The target is a halobacterial output domain-containing protein from Methanocella sp. CWC-04, possibly represented here by a single domain. The binder is a nanobody (VHH) of 120 residues.

Target sequence: MNMSDEYPESLQEAIEMAKNKLSKMLGAPQNTLAVISSEEITWPDTSLGMPEPGKSYAQMLVEGYRIVLSFGDKKYEFHIGNGMVKMD

Starting binder sequence: EVQLVESGGGLVQAGGSLRLSCAASGFTSGIVKPTWYRQAPGKEREWVAAIYADGLILYADSVKGRFTISRDNSKNTVYLQMNSLKPEDTAVYYCNVRVRIGPGIYRKYWGQGTQVTVSS

The site lies near the target's N-terminus. It combines an acidic stretch from D5 to E9 with a helical surface bearing Q12, E13, E16, M17, K19 and N20, and extends to Q30. Numbering is sequential along each chain and follows no antibody scheme; every residue cited up to position 30 is the target's, and every later one is the binder's. All structures and binding effects are computed estimates that only experiment could confirm. Each variant is compared with its parent, the best design up to that point.

The first mutation, L58V, shortens a CDR2 leucine that rests against target E16, M17 and N20. With this change, the binder is expected to bind less tightly. Valine keeps E16 and M17 but loses N20, which binder L56 and the I57 backbone now contact instead. These new contacts apparently do not make up for the shorter reach.

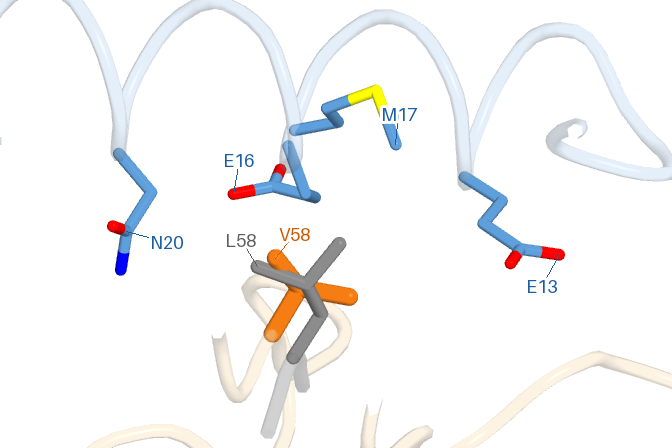
L58V beside target E13, E16, M17 and N20, with the old side chain in gray, the new one in orange and target residues in blue. These views use one predicted model apiece and draw its polar contacts as dashes; only those that persist from model to model count as bonds in the text.

Y52L replaces a CDR2 tyrosine that lies against target E6 and M17 and hydrogen-bonds to E13. The predicted outlook for binding is strongly negative. The variant cannot be docked with confidence, plausibly because leucine offers neither the broad ring nor the hydroxyl.

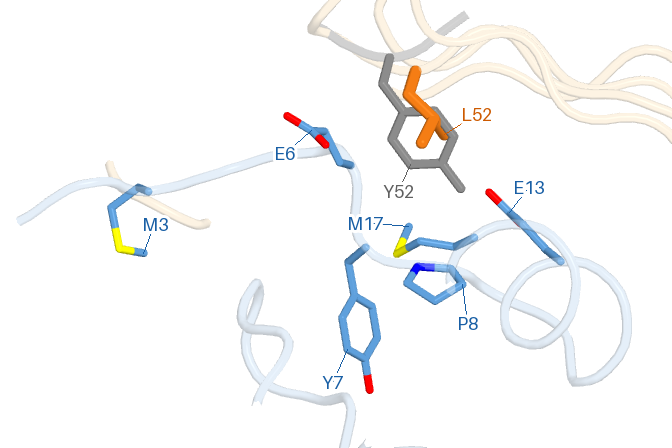
Y52L with target E6, Y7, E13 and M17.

R98K alters a CDR3 arginine that forms a salt bridge with target E9 and a hydrogen bond to the D5 backbone. This variant is predicted to bind the target more tightly, and it becomes the parent. Lysine retains the E9 bridge without the backbone bond, while binder R100 gains a salt bridge to D5. The slimmer cation may fit this acidic stretch more easily, although the contacts do not settle the cause.

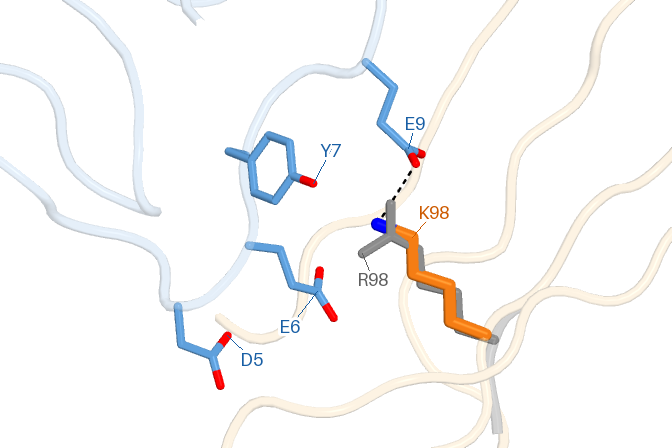
R98K with target D5, E6, Y7 and E9.

L58I exchanges the leucine lying over target E16, M17 and N20 for its isomer. Swapping in isoleucine is expected to leave a weaker binder. Contact with M17 and N20 survives, but E16 is lost. Isoleucine, like valine, branches next to the backbone, which suggests that shape matters here as well as hydrophobicity.

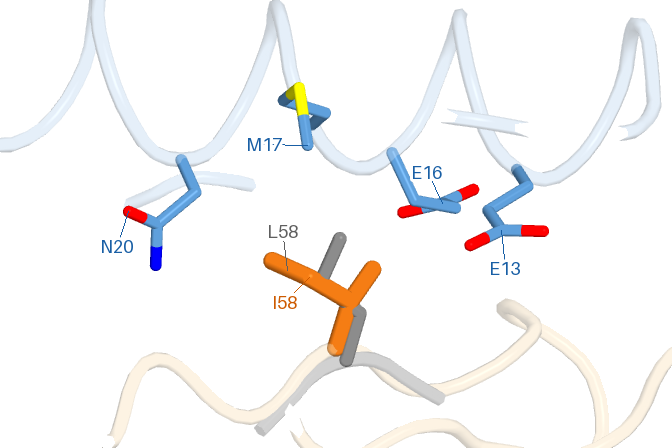
L58I with target E13, E16, M17 and N20.

Y52M removes the tyrosine that, in the current parent, touches target E6, Y7 and M17 and bonds to E13. With methionine, the binder is expected to bind far less tightly. No reliable complex emerges, suggesting that a flexible nonpolar chain cannot stand in for a rigid ring with a polar tip.

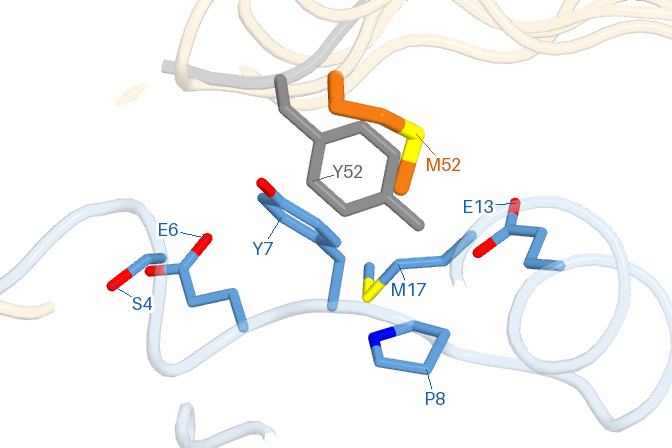
Y52M with target E6, Y7, E13 and M17.

D54S changes a CDR2 aspartate that only grazes target M3 and S4. Its computed effect on binding is roughly neutral, so the parent is kept. Serine contacts M1 and hydrogen-bonds to E6 through both side chain and backbone, but binder K33 loses its packing against E6 and A53 its backbone bond to that residue. The gains and losses probably cancel.

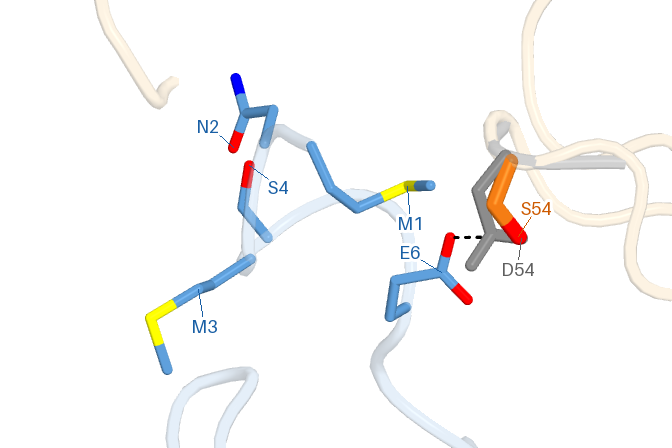
D54S with target M1, M3, S4 and E6.

Y52Q puts a polar amide in place of the tyrosine spanning target E6, Y7, E13 and M17. The variant is predicted to bind much more loosely. Its position on the target is again uncertain. Glutamine can donate hydrogen bonds, so that ability alone seems insufficient without tyrosine's reach and flat packing surface.

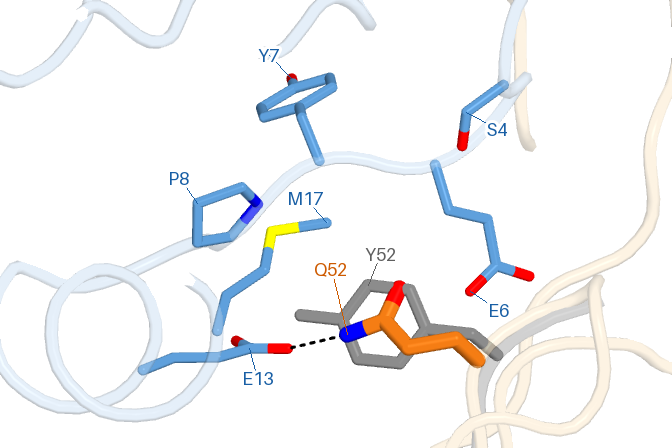
Y52Q with target E6, Y7, E13 and M17.

Y106I affects a CDR3 tyrosine that makes only marginal contact with target D5 in this parent. The substitution should leave an about equally good binder, according to the prediction, and is not carried forward. Isoleucine settles against D5, but a nonpolar group probably gains little from an aspartate.

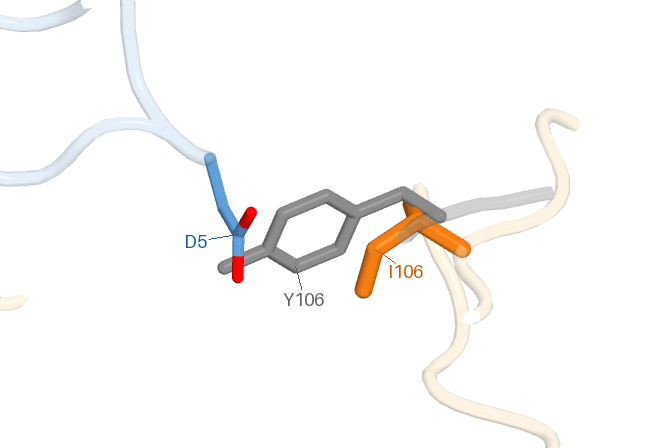
Y106I with target D5.

K108Y removes a CDR3 lysine that forms a salt bridge with target E9. With tyrosine, the binder is expected to bind about as tightly, and the parent stands. The new side chain lies against E9 and hydrogen-bonds to it. Either this compensates for the lost charge or the position contributes little.

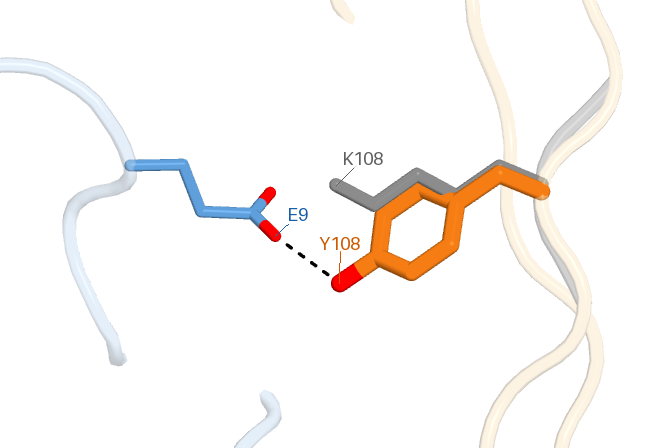
K108Y with target E9.

K33R enlarges a CDR1 lysine that touches target E6, bonds to the Y7 backbone and forms salt bridges with both E9 and E13. The modelled outlook for binding is negative. Arginine preserves both bridges and the backbone bond, but packs against E9 instead of E6. Since the charge is unchanged, the bulkier guanidinium group probably fits less well among these glutamates.

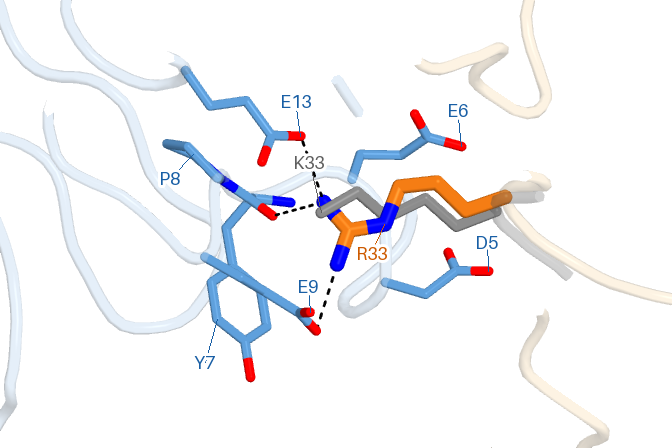
K33R with target E6, Y7, E9 and E13.

K98Y replaces the lysine introduced earlier, which pairs with target E9. This variant is predicted to bind far more loosely. Tyrosine touches and hydrogen-bonds to E9, but the ion pair is gone, as is the bridge from binder R100 to D5. The same exchange is tolerated at position 108, so position 98 appears to depend much more on a slender, positive side chain.

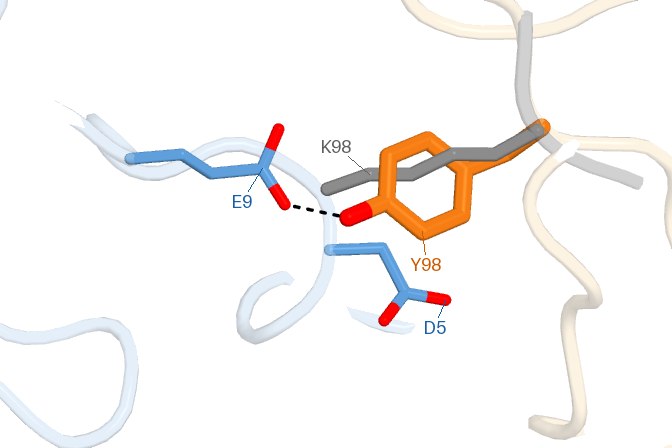
K98Y with target D5 and E9.

L58G deletes the side chain that covers target E16, M17 and N20. Introducing glycine is expected to leave a much weaker binder. The model finds no dependable binding arrangement, probably because the packing against the helix is lost entirely, and perhaps because the backbone becomes more flexible.

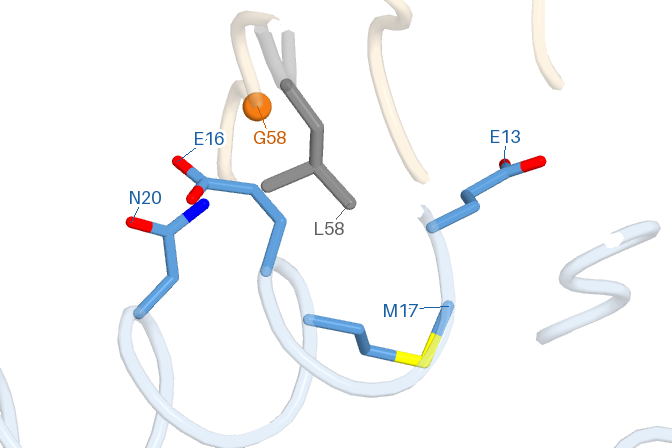
L58G with target E13, E16, M17 and N20.

A50F places a large ring at a CDR2 alanine that just brushes target E13. With phenylalanine, the binder is expected to bind far less tightly. No trustworthy complex is obtained. The ring may crowd E13, which binder W47, K33 and Y52 already engage, so alanine's sparse contact need not mean there is room to fill.

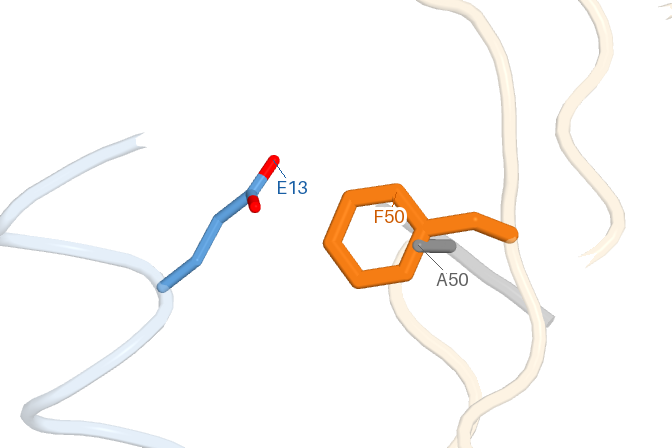
A50F with target E13.

L56N makes polar a CDR2 leucine at the fringe of target M17 and N20. The predicted effect on binding is unfavorable. Asparagine forms a hydrogen bond to K24, while the salt bridge between binder R100 and D5 disappears. An exposed hydrogen bond may be worth less than even light nonpolar cover near M17.

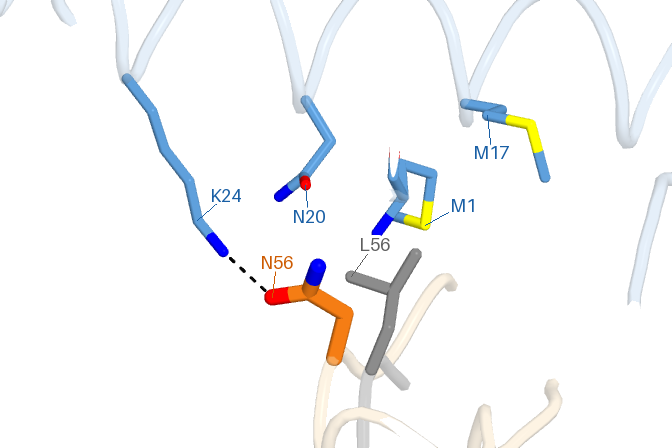
L56N with target M17, N20 and K24.

K108G strips away the lysine that shares target E9 with binder K33 and K98. The variant is computed to bind much like the parent, which is retained. Glycine makes no persistent contact with the target. Together with K108Y, this suggests that a third positive charge on E9 adds little.

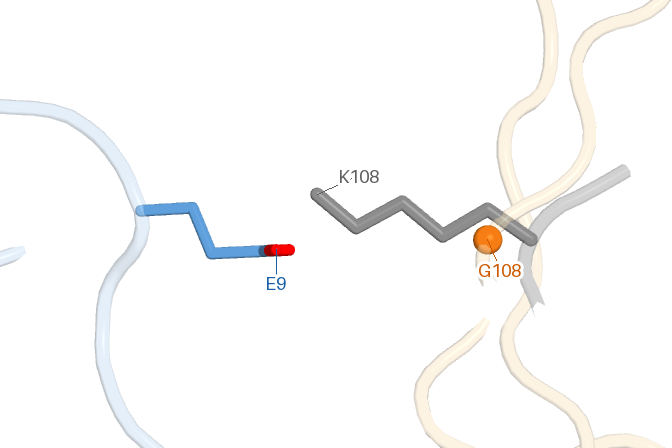
K108G with target E9.

K33Q neutralizes the lysine that bridges target E9 and E13 and also contacts E6 and the Y7 backbone. Swapping in glutamine is predicted to leave a far weaker binder. Only a hydrogen bond to the E6 backbone is made at this position, and binder A53 and R100 lose their links to E6 and D5, respectively. Comparison with the milder K33R suggests that charge matters most here, with shape second.

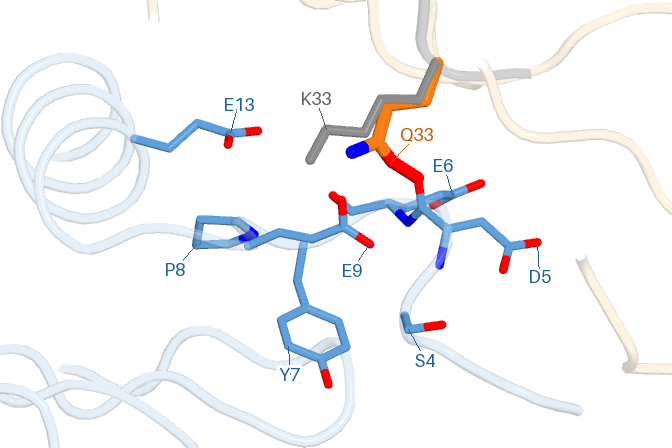
K33Q with target E6, Y7, E9 and E13.

Y59L changes a CDR2 tyrosine that scarcely reaches target E16. With leucine, the binder is expected to bind more tightly, and this variant becomes the parent. The new side chain is just as peripheral. Elsewhere, binder K33 gains a backbone hydrogen bond to E6 and packing against Y7 and E9, while losing its bond to the Y7 backbone, and L58 releases N20. The benefit may come from a small reseating of the binder, as no direct contact explains it.

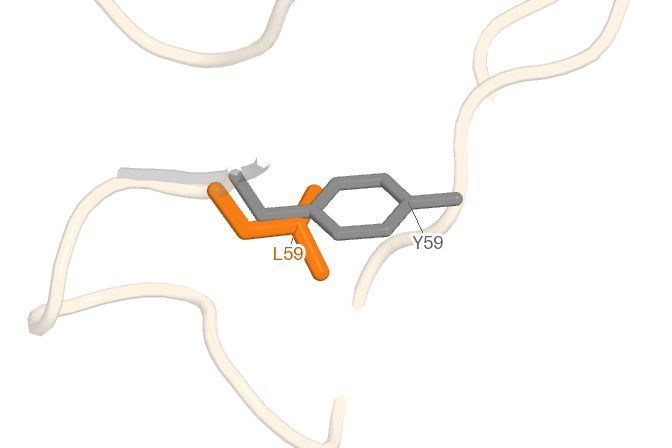
Y59L, with no target residue close enough to be drawn.

R100F replaces the CDR3 arginine that forms a salt bridge with target D5. The predicted outlook for binding is essentially neutral, and the mutation is not adopted. Phenylalanine finds no stable partner on the target. The bridge therefore seems dispensable in this parent, which cautions against using it to explain the earlier outcomes in which it appears or disappears.

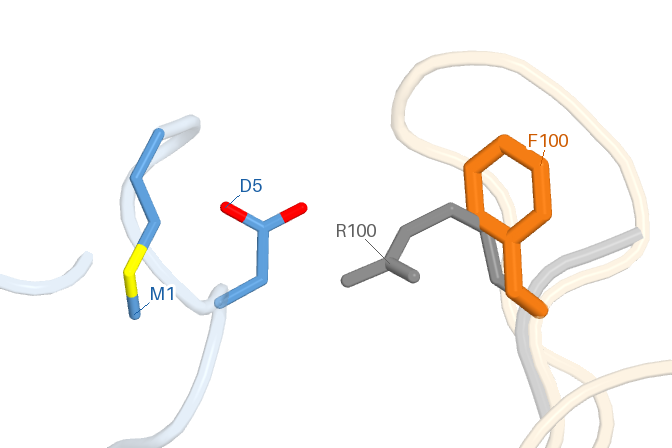
R100F with target M1 and D5.

The best design carries R98K and Y59L. It is predicted to bind far better than the starting nanobody, and its interface is modelled with confidence.

Final binder sequence: EVQLVESGGGLVQAGGSLRLSCAASGFTSGIVKPTWYRQAPGKEREWVAAIYADGLILLADSVKGRFTISRDNSKNTVYLQMNSLKPEDTAVYYCNVKVRIGPGIYRKYWGQGTQVTVSS

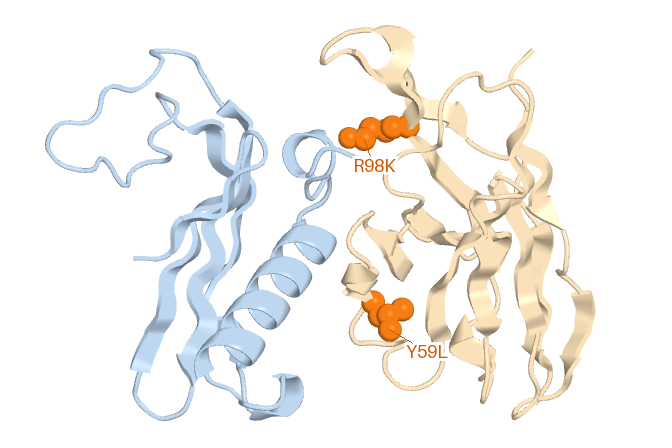
The whole final complex, with the target in pale blue, the binder in pale orange and the side chains that differ from the start as orange spheres.

The predictions favor a binder that meets the target's glutamates with well-placed, slender cations. Lysine is preferred at binder position 33, between target E9 and E13, and at position 98, against E9. Arginine does less well at both, and the neutral residues tried are very costly. Position 52 favors tyrosine, which spans target E6, Y7 and M17 while bonding to E13. Position 58 favors leucine over E16 and M17, with nonpolar support from L56, and leucine is preferred to tyrosine at position 59, probably for indirect reasons. Framework W47 and K64 also contact the target's helical surface, but their importance is untested.

Binder positions 54, 100, 106 and 108 tolerate the substitutions tried, including those that remove a salt bridge. What the predictions discourage is losing the charge at 33 or 98, replacing the tyrosine at 52, using a β-branched residue or glycine at 58, making 56 polar, and adding bulk at 50 beside target E13.